Recognition of a FeoA-like domain by an antibody Fv

A surface that mixes charged side chains, nonpolar patches and exposed strand backbone poses a problem of compensation: a partner that covers the nonpolar parts must also replace the water it strips from the polar ones. The site studied here, on a ferrous iron transporter FeoA-like domain-containing protein from Staphylococcaceae, was such a surface. All structures and changes in binding described here were computed, and none was measured.

The target sequence was: MVHAANAEKGLTYKITSINFENTMLAHRLSALGFTIGSKIKVRQKFFMKGPCTLEMNGQCIGIRHCDACKIMLEQADA

The starting Fv was: VH: QVQLVQSGAEVKKPGSSVKVSCKASGYTFTKYNINWVRQAPGQGLEWMGEIDPDDDVVYYNEKFKAKATITADKSTSTAYMELSSLRSEDTAVYYCARMRYGDDNDKEYWGQGTTVTVSS VL: DIQMTQSPSSLSASVGDRVTITCRASQDIMDFLNWYQQKPGKAPKLLIYYADRLESGVPSRFSGSGSGTDFTFTISSLQPEDIATYFCQQRFLTPYTFGGGTKVEIK

This is the structural model for those sequences.
């Protein structure tokens, strides 16, 4: 299973599910276009359990590791 | 030891351009982004954009997208920012930085700044 | 763009005083907030990242707290070398905007 916290940097993925307990964060990401079916790239990852930077359409958002694990992905062609 | 060394101060006429360099050493250049920040005299800090030297993708602050062109040269471990159509309000100190992105052991490093003065 | 409103814009305090600076974000930035110190003629120096994490080599008198939209930076006992301008920066969403700065002086 691929999620935002274990995805390979630089590959393009499609969001298949978002399972946040925090509904405000889910709403916030949806408003920014991070929704099911959206294509994203993991831009910056540091060592185990560090936060991720996700990119879509030239905009970047920081995500804590625990939230990144709840964004399910499948690899996509760019 | 990580170091970012910027090119020297520039005095330019309105309408000209300037290219500021930022030479990185002490780490693998392509593993970390280079950010650009400006500070006008007596003013606060403004993030201008960043480049990922691994694939040359640039993320601009829209405010500066028409003014600045950010590039990198992997072979010399050097990032560049070119400012075009200079005006007096472009007078500022311009910094490059390798900014911290997470909880890991990496530190944040800044160049010494490059003063660009635009005057007739 | 996320606006960062910093207050006060300046302050004067005595050596040994507790100094408190606030920063408010126009949108929820969780804990993705940095605090910087800048001395005249020098590049900014990162002091606090992730709202409350101390950068290596930074004295323990510096601390940060907060999450969401309201953040606080504290110097527990002001020292002469702490004369500087302090900036917050959000790192949640590009463009990574800074606060307007707080100039700290000794009485």
């Amino acid at each position: 299973m691929v999620h935002a916290a274990n995805a390979e940097k630089g590959l393009t993925y499609k969001i298949t599910s978002i399972n946040f307990e925090n509904t405000m964060l889910a709403h916030r990401l949806s408003a920014l276009g991070f929704t099911i079916g959206s294509k994203i790239k993991v831009r910056q990852k540091f060592f185990m359990k560090g936060p991720c930077t996700l990119e879509m359409n030239g905009q970047c958002i920081g995500i804590r590791h625990c939230d990144a694990c709840k964004i399910m992905l499948e690899q996509a062609d760019a | 030891q990580v170091q970012l060394v910027q090119s020297g101060a520039e005095v330019k006429k309105p309408g000209s351009s300037v290219k500021v360099s930022c030479k990185a050493s002490g780490y693998t250049f392509t593993k970390y982004n280079i950010n650009w920040v400006r500070q006008a005299p007596g003013q606060g800090l403004e993030w201008m954009g960043e480049i990922d030297p691994d694939d040359d993708v640039v993320y601009y602050n829209e405010k500066f997208k028409a003014k600045a062109t950010i590039t990198a040269d992997k072979s010399t471990s050097t990032a560049y920012m070119e400012l075009s159509s200079l005006r007096s309000e472009d007078t500022a100190v311009y910094y490059c930085a390798r900014m911290r992105y997470g909880d890991d052991n990496d530190k944040e490093y800044w160049g010494q700044g490059t003063t660009v003065t635009v005057s007739s | 763009d996320i606006q960062m409103t910093q207050s006060p814009s300046s302050l004067s305090a005595s050596v040994g005083d507790r100094v408190t600076i606030t920063c408010r974000a126009s949108q929820d930035i969780m804990d993705f907030l940095n605090w910087y110190q800048q001395k005249p003629g020098k590049a900014p120096k990162l002091l606090i990242y992730y709202a409350d994490r101390l950068e290596s080599g930074v004295p323990s008198r510096f601390s940060g707290s907060g999450s969401g939209t309201d953040f606080t930076f504290t110097i527990s006992s002001l020292q002469p070398e702490d004369i500087a301008t302090y900036f917050c920066q959000q790192r949640f969403l590009t463009p990574y905007t800074f606060g307007g700065g707080t100039k700290v002086e000794i009485k």

Antibody residues are marked VH or VL and numbered sequentially along each chain, and residues without a chain label belong to the target. Each round was built on, and compared with, the best design so far.

Round 1 tried VH D55G + VH D103R, replacing aspartates in CDR-H2 and CDR-H3 that had no lasting contact with the target. The pair was predicted to weaken binding greatly. No reliable complex emerged, so contacts could not explain the result, though a loss of negative charge may have been costly against a site rich in lysine and arginine.

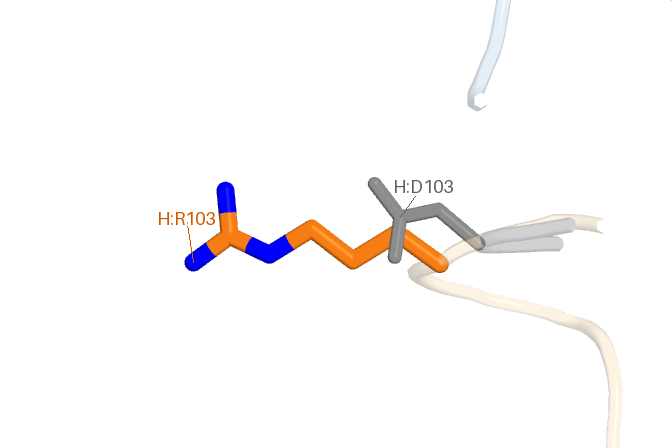
VH D103R, with the old side chain in gray and the new in orange; target residues, blue in other close-ups, are too distant to appear. Dashes in these pictures mark polar contacts in a single prediction; the text counts only contacts that most of the models share.

Round 2 combined VH E50H + VH N105D + VL M30Q. VH Glu50 had formed a salt bridge with Arg43, VH Asn105 had no regular partner, and VL Met30 had grazed Leu25, Arg64 and Asp67. The variant outperformed the start in silico and was carried forward. VH His50 hydrogen-bonded to the Gly58 backbone, VH Asp105 paired with Lys9, and VL Gln30 lay against Arg64. The Fv also shifted, so that VH Asn33 bonded to Arg43 and Glu55 while VH Asp52 traded Lys9 for Lys41. The gain probably reflected this reorganized polar network and could not be assigned to one edit.

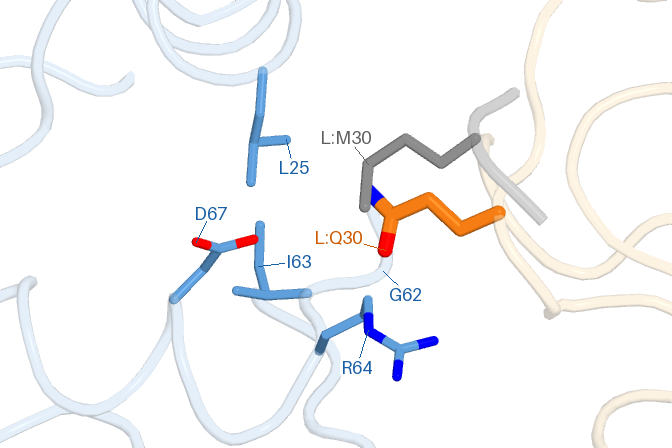
VL M30Q with target Leu25, Arg64 and Asp67.

In round 3 the edits were VH D52T + VH G102E + VL Y50W. VH Asp52 had bridged Lys41 and Arg43 while sitting near the like-charged Glu55, VH Gly102 had brushed Lys45, and VL Tyr50 had rested on Pro51. This design was far inferior by the score and could not be placed with confidence. Lost charge pairing and crowding by larger side chains were both plausible causes.

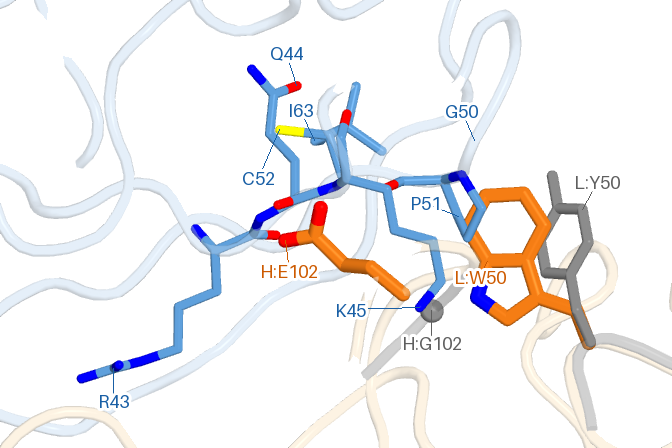
VH G102E + VL Y50W laid onto the earlier pose, near target Gln44, Lys45 and Pro51.

Round 4 made the single edit VH D105Q, at the aspartate paired with Lys9. It was predicted to be harmless but no improvement, and was not kept. The glutamine found no stable partner, and neighboring VH Asp104 let go of Lys45. The Lys9 salt bridge apparently contributed little, as is common when ion pairs compete with water.

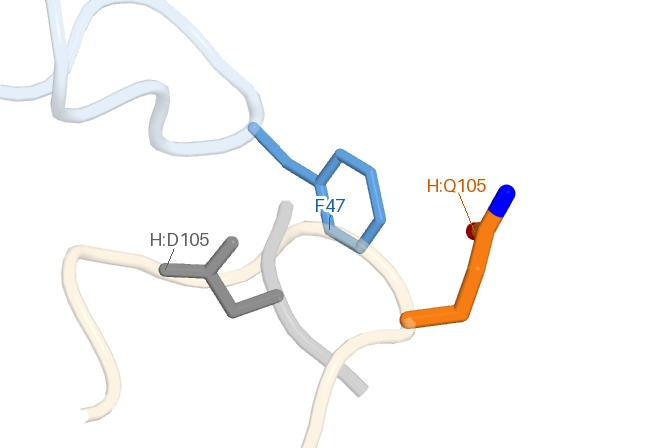
VH D105Q with target Phe47, the old binder laid onto the new pose.

Round 5 brought VH D103Q + VL D31E + VL Y96P. VH Asp103 had leaned on Phe47, VL Asp31 had no persistent contact, and VL Tyr96 had just reached Thr53 and Cys60. The variant was predicted to bind worse. Even so, VH Gln103 bonded to the backbone of Lys45 and Phe47 and met the Phe46 and Phe47 patch, while VL Glu31 paired with Arg64. VL Pro96 lost touch with the target and may have distorted CDR-L3 enough to outweigh those additions.

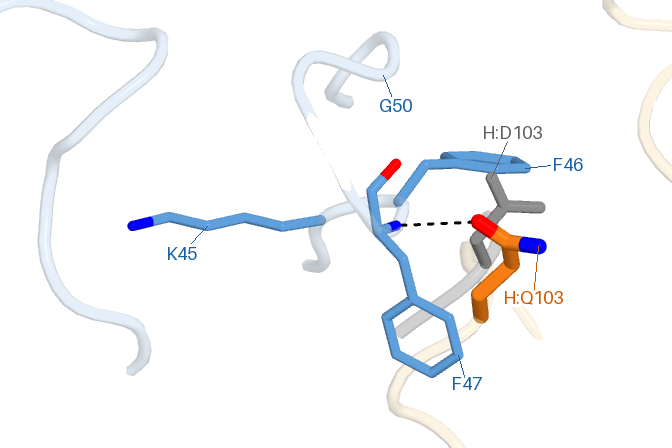
VH D103Q beside target Lys45, Phe46 and Phe47.

Round 6 paired VH D103E + VL T94L. The aspartate had touched Phe47, and the threonine had nestled against Cys60, hydrogen-bonding to its backbone through both main chain and side chain. The combination underperformed badly in silico, leaving no trustworthy pose. Leucine has no hydroxyl to offer that backbone, a likely cost, although the edit was not tested alone.

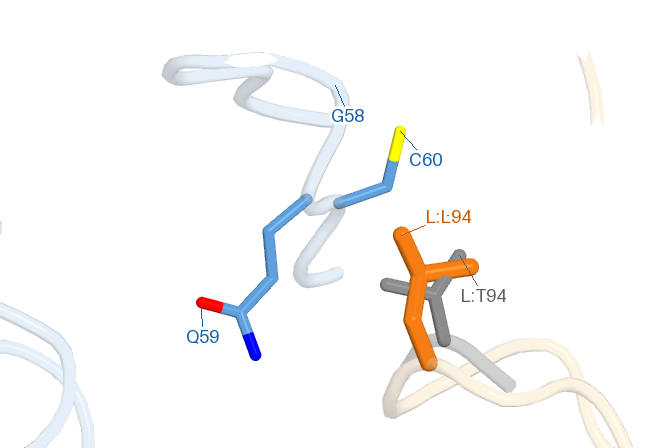
VL T94L superimposed on the earlier pose, with target Gly58, Gln59 and Cys60.

Round 7 introduced VH D55P + VL F32Y + VL L93F. VH Asp55 had formed a salt bridge with Lys41, VL Phe32 had covered Pro51 and Gly62, and VL Leu93 had lain against Leu32 and Ile61. The set was predicted to be very harmful, and its binding mode was uncertain. Proline removed a charge and constrained CDR-H2, while the bulkier aromatic side chains may not have fitted their nonpolar patches.

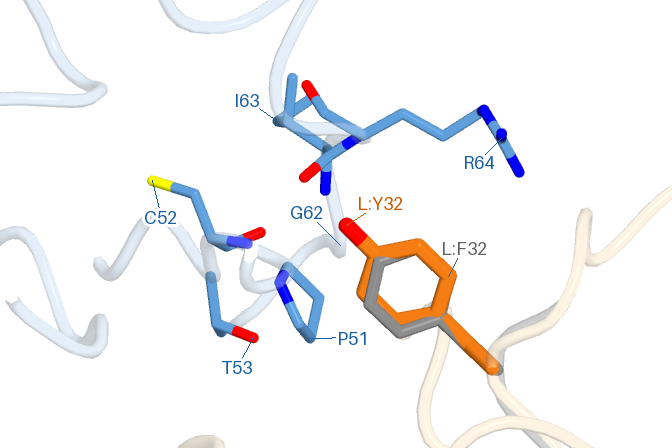
VL F32Y laid onto the earlier pose, with target Pro51, Gly62 and Arg64.

Round 8 tested VH D103H, at the aspartate lying against Phe47. Predicted binding was essentially unchanged, and the aspartate stayed. Histidine settled against Lys45 and Phe46, while VH Asp104 lost its bond to the Lys45 backbone, seemingly an even exchange.

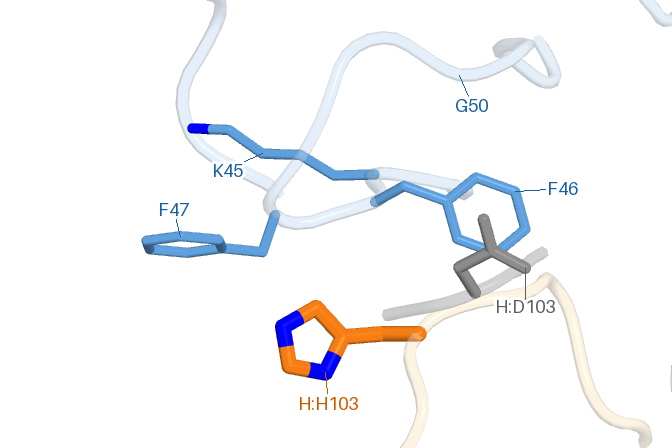
VH D103H with target Lys45, Phe46 and Phe47.

Round 9 applied VH K31D + VH Y59T + VH G102Y. VH Lys31 and VH Gly102 had only skimmed Arg43 and Lys45, respectively, whereas VH Tyr59 had lain across Gly58 and Gln59. The result was level by the score and was set aside. In a shifted pose, VH Tyr102 reached Pro51, and VH Asp31 and VH Thr59 made glancing contacts. New salt bridges from CDR-H2 to Lys9 and Arg43 may have offset the hydrogen bonds lost by VH Asn33 and VH His50.

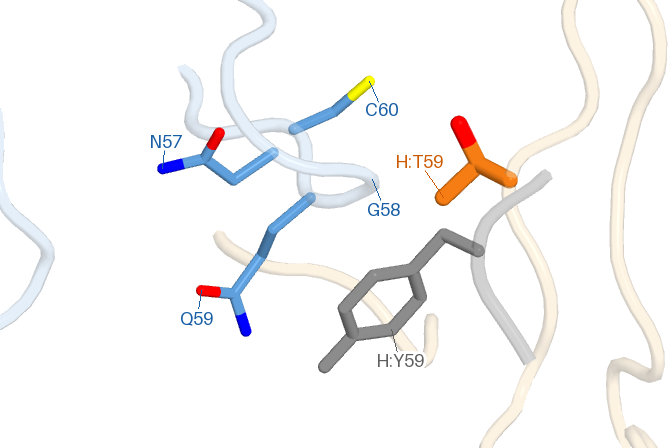
VH Y59T beside target Gly58, Gln59 and Cys60.

Round 10 joined VH D104G + VL L93N. The aspartate had contacted Gln44 and Lys45 and bonded to the latter's backbone, and the leucine had touched Leu32 and Ile61. These edits were predicted to weaken binding. VH Gly104 scarcely reached the target, VL Asn93 retained only Ile61, and the Lys9 salt bridge of VH Asp105 disappeared. Poorer packing at either edited position could have been responsible.

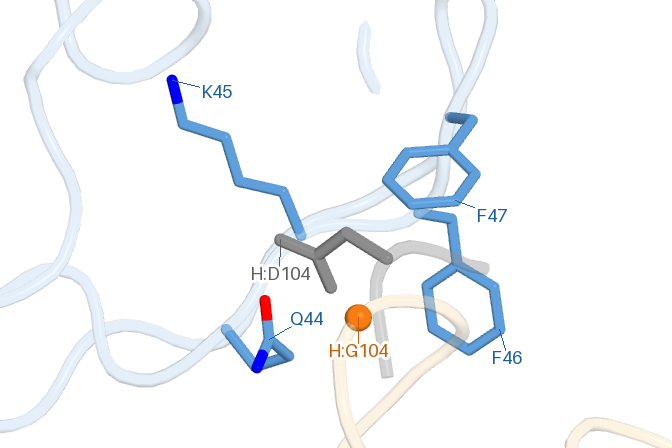
VH D104G with target Gln44, Lys45 and Phe47.

Round 11 examined VL F92E. The phenylalanine had covered Ile61 and Gly62 and shared a main-chain hydrogen bond with Gly62. The edit was inferior by the score. Glutamate preserved that bond and added a salt bridge to Arg28, although VH Asp104 lost its bond to Lys45. The ion pair apparently did not repay the loss of aromatic packing.

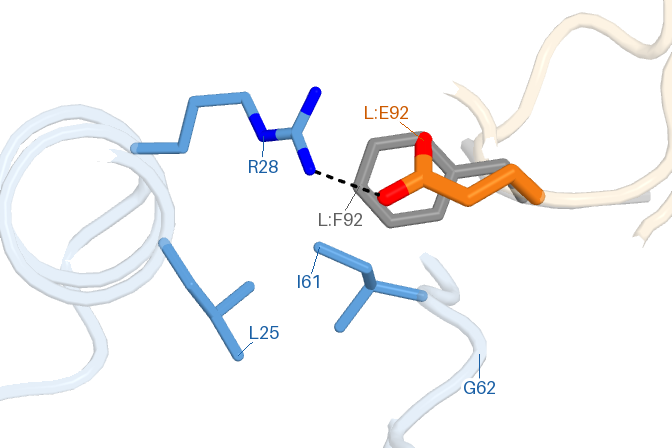
VL F92E among target Arg28, Ile61 and Gly62.

In round 12, VL Y50N replaced the tyrosine resting on Pro51. The variant was predicted to bind about equally well and was not adopted. Asparagine touched Phe46 instead, suggesting that this position did not depend on an aromatic ring.

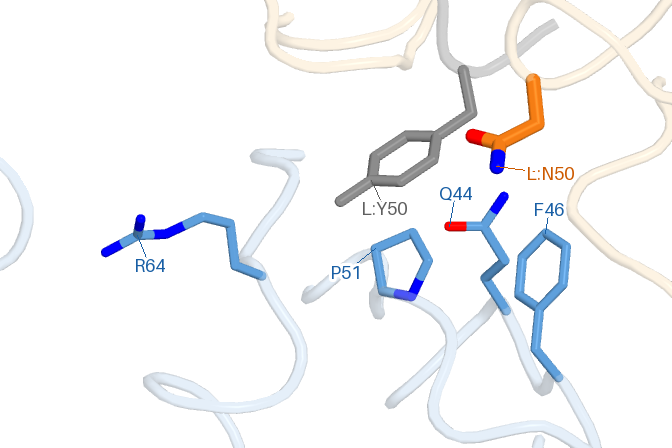
VL Y50N near target Phe46 and Pro51.

Round 13 tried VH N33R + VH Y59S. The asparagine had hydrogen-bonded to Arg43 and Glu55, and the tyrosine had covered Gly58 and Gln59. The pair underperformed in silico. VH Arg33 merely lay against Arg43, VH Ser59 hardly reached Gly58, and VH Asp52 lost Lys41. Since a small residue at VH position 59 had been tolerated in round 9, albeit with other edits, the likelier cause was the exchange of a compact amide for a long cation beside Arg43.

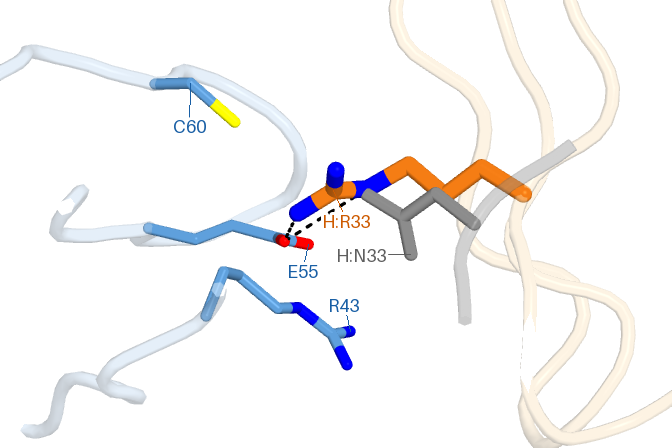
VH N33R with target Arg43, Glu55 and Cys60.

Round 14 changed CDR-H3 with VH Y101N + VH D104M. The tyrosine had pressed on Arg43 and Thr53, and the aspartate had met Gln44 and Lys45, bonding to the Lys45 backbone. The edits were predicted to strengthen binding, and the variant became the best design so far. VH Asn101 fitted against Arg43 and Gln44, and VH Met104 against Lys45 and Phe47. Elsewhere VL Phe32 gained Phe46, and the VL Arg91 backbone bonded to Gln44. Methionine plausibly suited the phenyl ring and the lysine's hydrocarbon stem, and the smaller asparagine may have allowed a closer approach, but their effects were not separated.

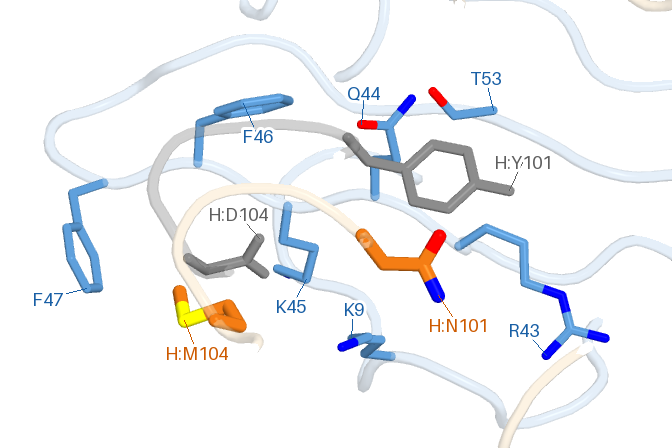
VH Y101N + VH D104M with target Arg43, Gln44, Lys45 and Phe47.

Round 15 made VH H50E + VH N101Y + VL Q30E, restoring two starting residues in VH. VH His50 had bonded to the Gly58 backbone, VH Asn101 had touched Arg43 and Gln44, and VL Gln30 had lain along Arg64. The design was predicted to bind far worse. The Fv moved, leaving VH Glu50 without a partner, VH Tyr101 on Gln44 and VL Glu30 near Asp67. Repulsion from that aspartate and the loss of the VH Asn33 hydrogen bonds probably outweighed new CDR-H2 contacts with Arg43.

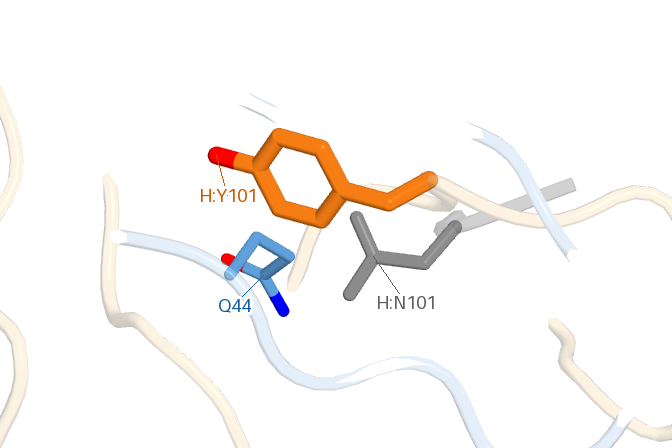
VH N101Y with target Gln44, the old binder laid onto the new pose.

Round 16 tested VL D31E alone, at an aspartate with no consistent target contact. It was superior by the score and was retained. Glutamate only grazed Arg64, and the backbone hydrogen bond to Gln44 passed from VL Arg91 to VH Gly102. These contacts explained little, although the longer acid may have brought its charge nearer the arginine. The result suggested that the other edits had caused the decline in round 5.

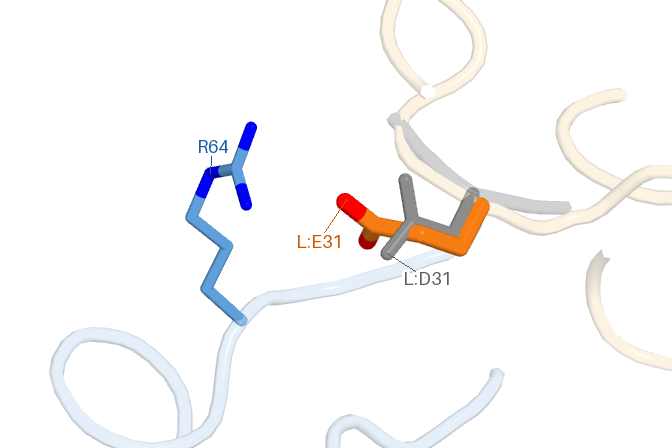
VL D31E and target Arg64.

Round 17 exchanged nonpolar residues with VH V57I + VH M104L. The valine had touched Asn57, and the methionine Lys45 and Phe47. The pair was predicted to be neither helpful nor harmful and was not carried forward. The replacements kept those contacts, with VH Leu104 also reaching Lys9, so similar hydrophobic shapes seemed to serve equally.

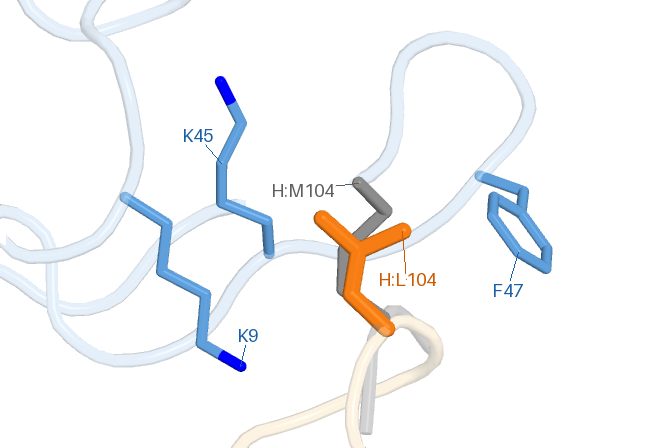
VH M104L with target Lys9, Lys45 and Phe47.

Round 18 combined VH V57P + VH N101W + VL Y50K. VH Val57 had contacted Asn57, and VL Tyr50 had covered Phe46 and Pro51. VH Asn101 had lain against Arg43 and Gln44, its backbone bonded to Lys9. The edits were predicted to weaken binding severely, and no dependable pose was found. A distorted loop, an oversized indole or an added positive charge could each have contributed.

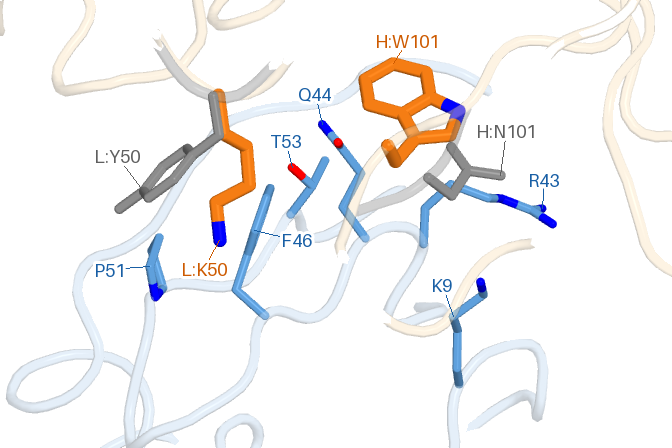
VH N101W + VL Y50K laid onto the earlier pose, with target Arg43, Gln44, Phe46 and Pro51.

The best design overall was that of round 16, carrying VH E50H + VH Y101N + VH D104M + VH N105D + VL M30Q + VL D31E. It was predicted to bind far better than the start, and its interface was modelled with confidence.

Its sequence was: VH: QVQLVQSGAEVKKPGSSVKVSCKASGYTFTKYNINWVRQAPGQGLEWMGHIDPDDDVVYYNEKFKAKATITADKSTSTAYMELSSLRSEDTAVYYCARMRNGDMDDKEYWGQGTTVTVSS VL: DIQMTQSPSSLSASVGDRVTITCRASQDIQEFLNWYQQKPGKAPKLLIYYADRLESGVPSRFSGSGSGTDFTFTISSLQPEDIATYFCQQRFLTPYTFGGGTKVEIK

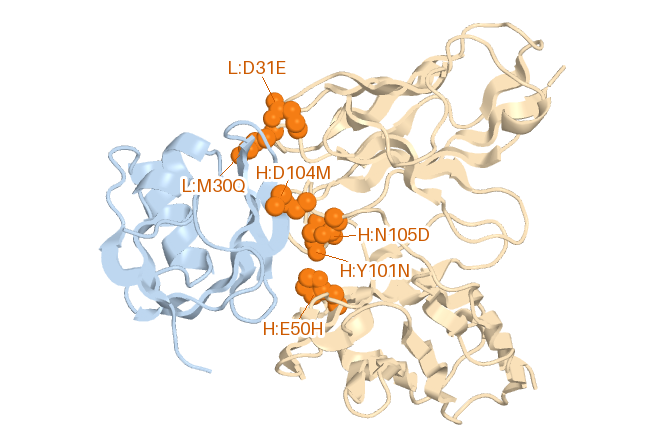
The whole final complex, with the target in pale blue, the Fv in pale orange and the side chains that differ from the start as orange spheres.

The predictions favored a binder whose CDR-L3 paired with the target backbone at Cys60 and Gly62, with a small hydroxyl side chain at VL Thr94 and nonpolar cover for Ile61 from VL Phe92 and VL Leu93. VL Phe32 covered Phe46 and Pro51, and methionine or leucine at VH position 104 suited Lys45 and Phe47. Around Arg43, Glu55 and Gly58 the preference was for modestly sized polar residues, namely VH Asn33, VH His50 and VH Asn101, with the acids VH Asp52 and VH Asp55 facing Lys41. Near Arg64, the favored design had neutral VL Gln30 and acidic VL Glu31. VH positions 103 and 105 and VL position 50 each tolerated a lone substitution.

The predictions disfavored trading the ring of VL Phe92 for a charge, even one that formed a salt bridge. Less certainly, because the edits came in groups, they also disfavored added positive charge, removal of the acids facing Lys41, an acid beside Asp67, new prolines in the binding loops and extra bulk where CDR-L3 already fitted the target.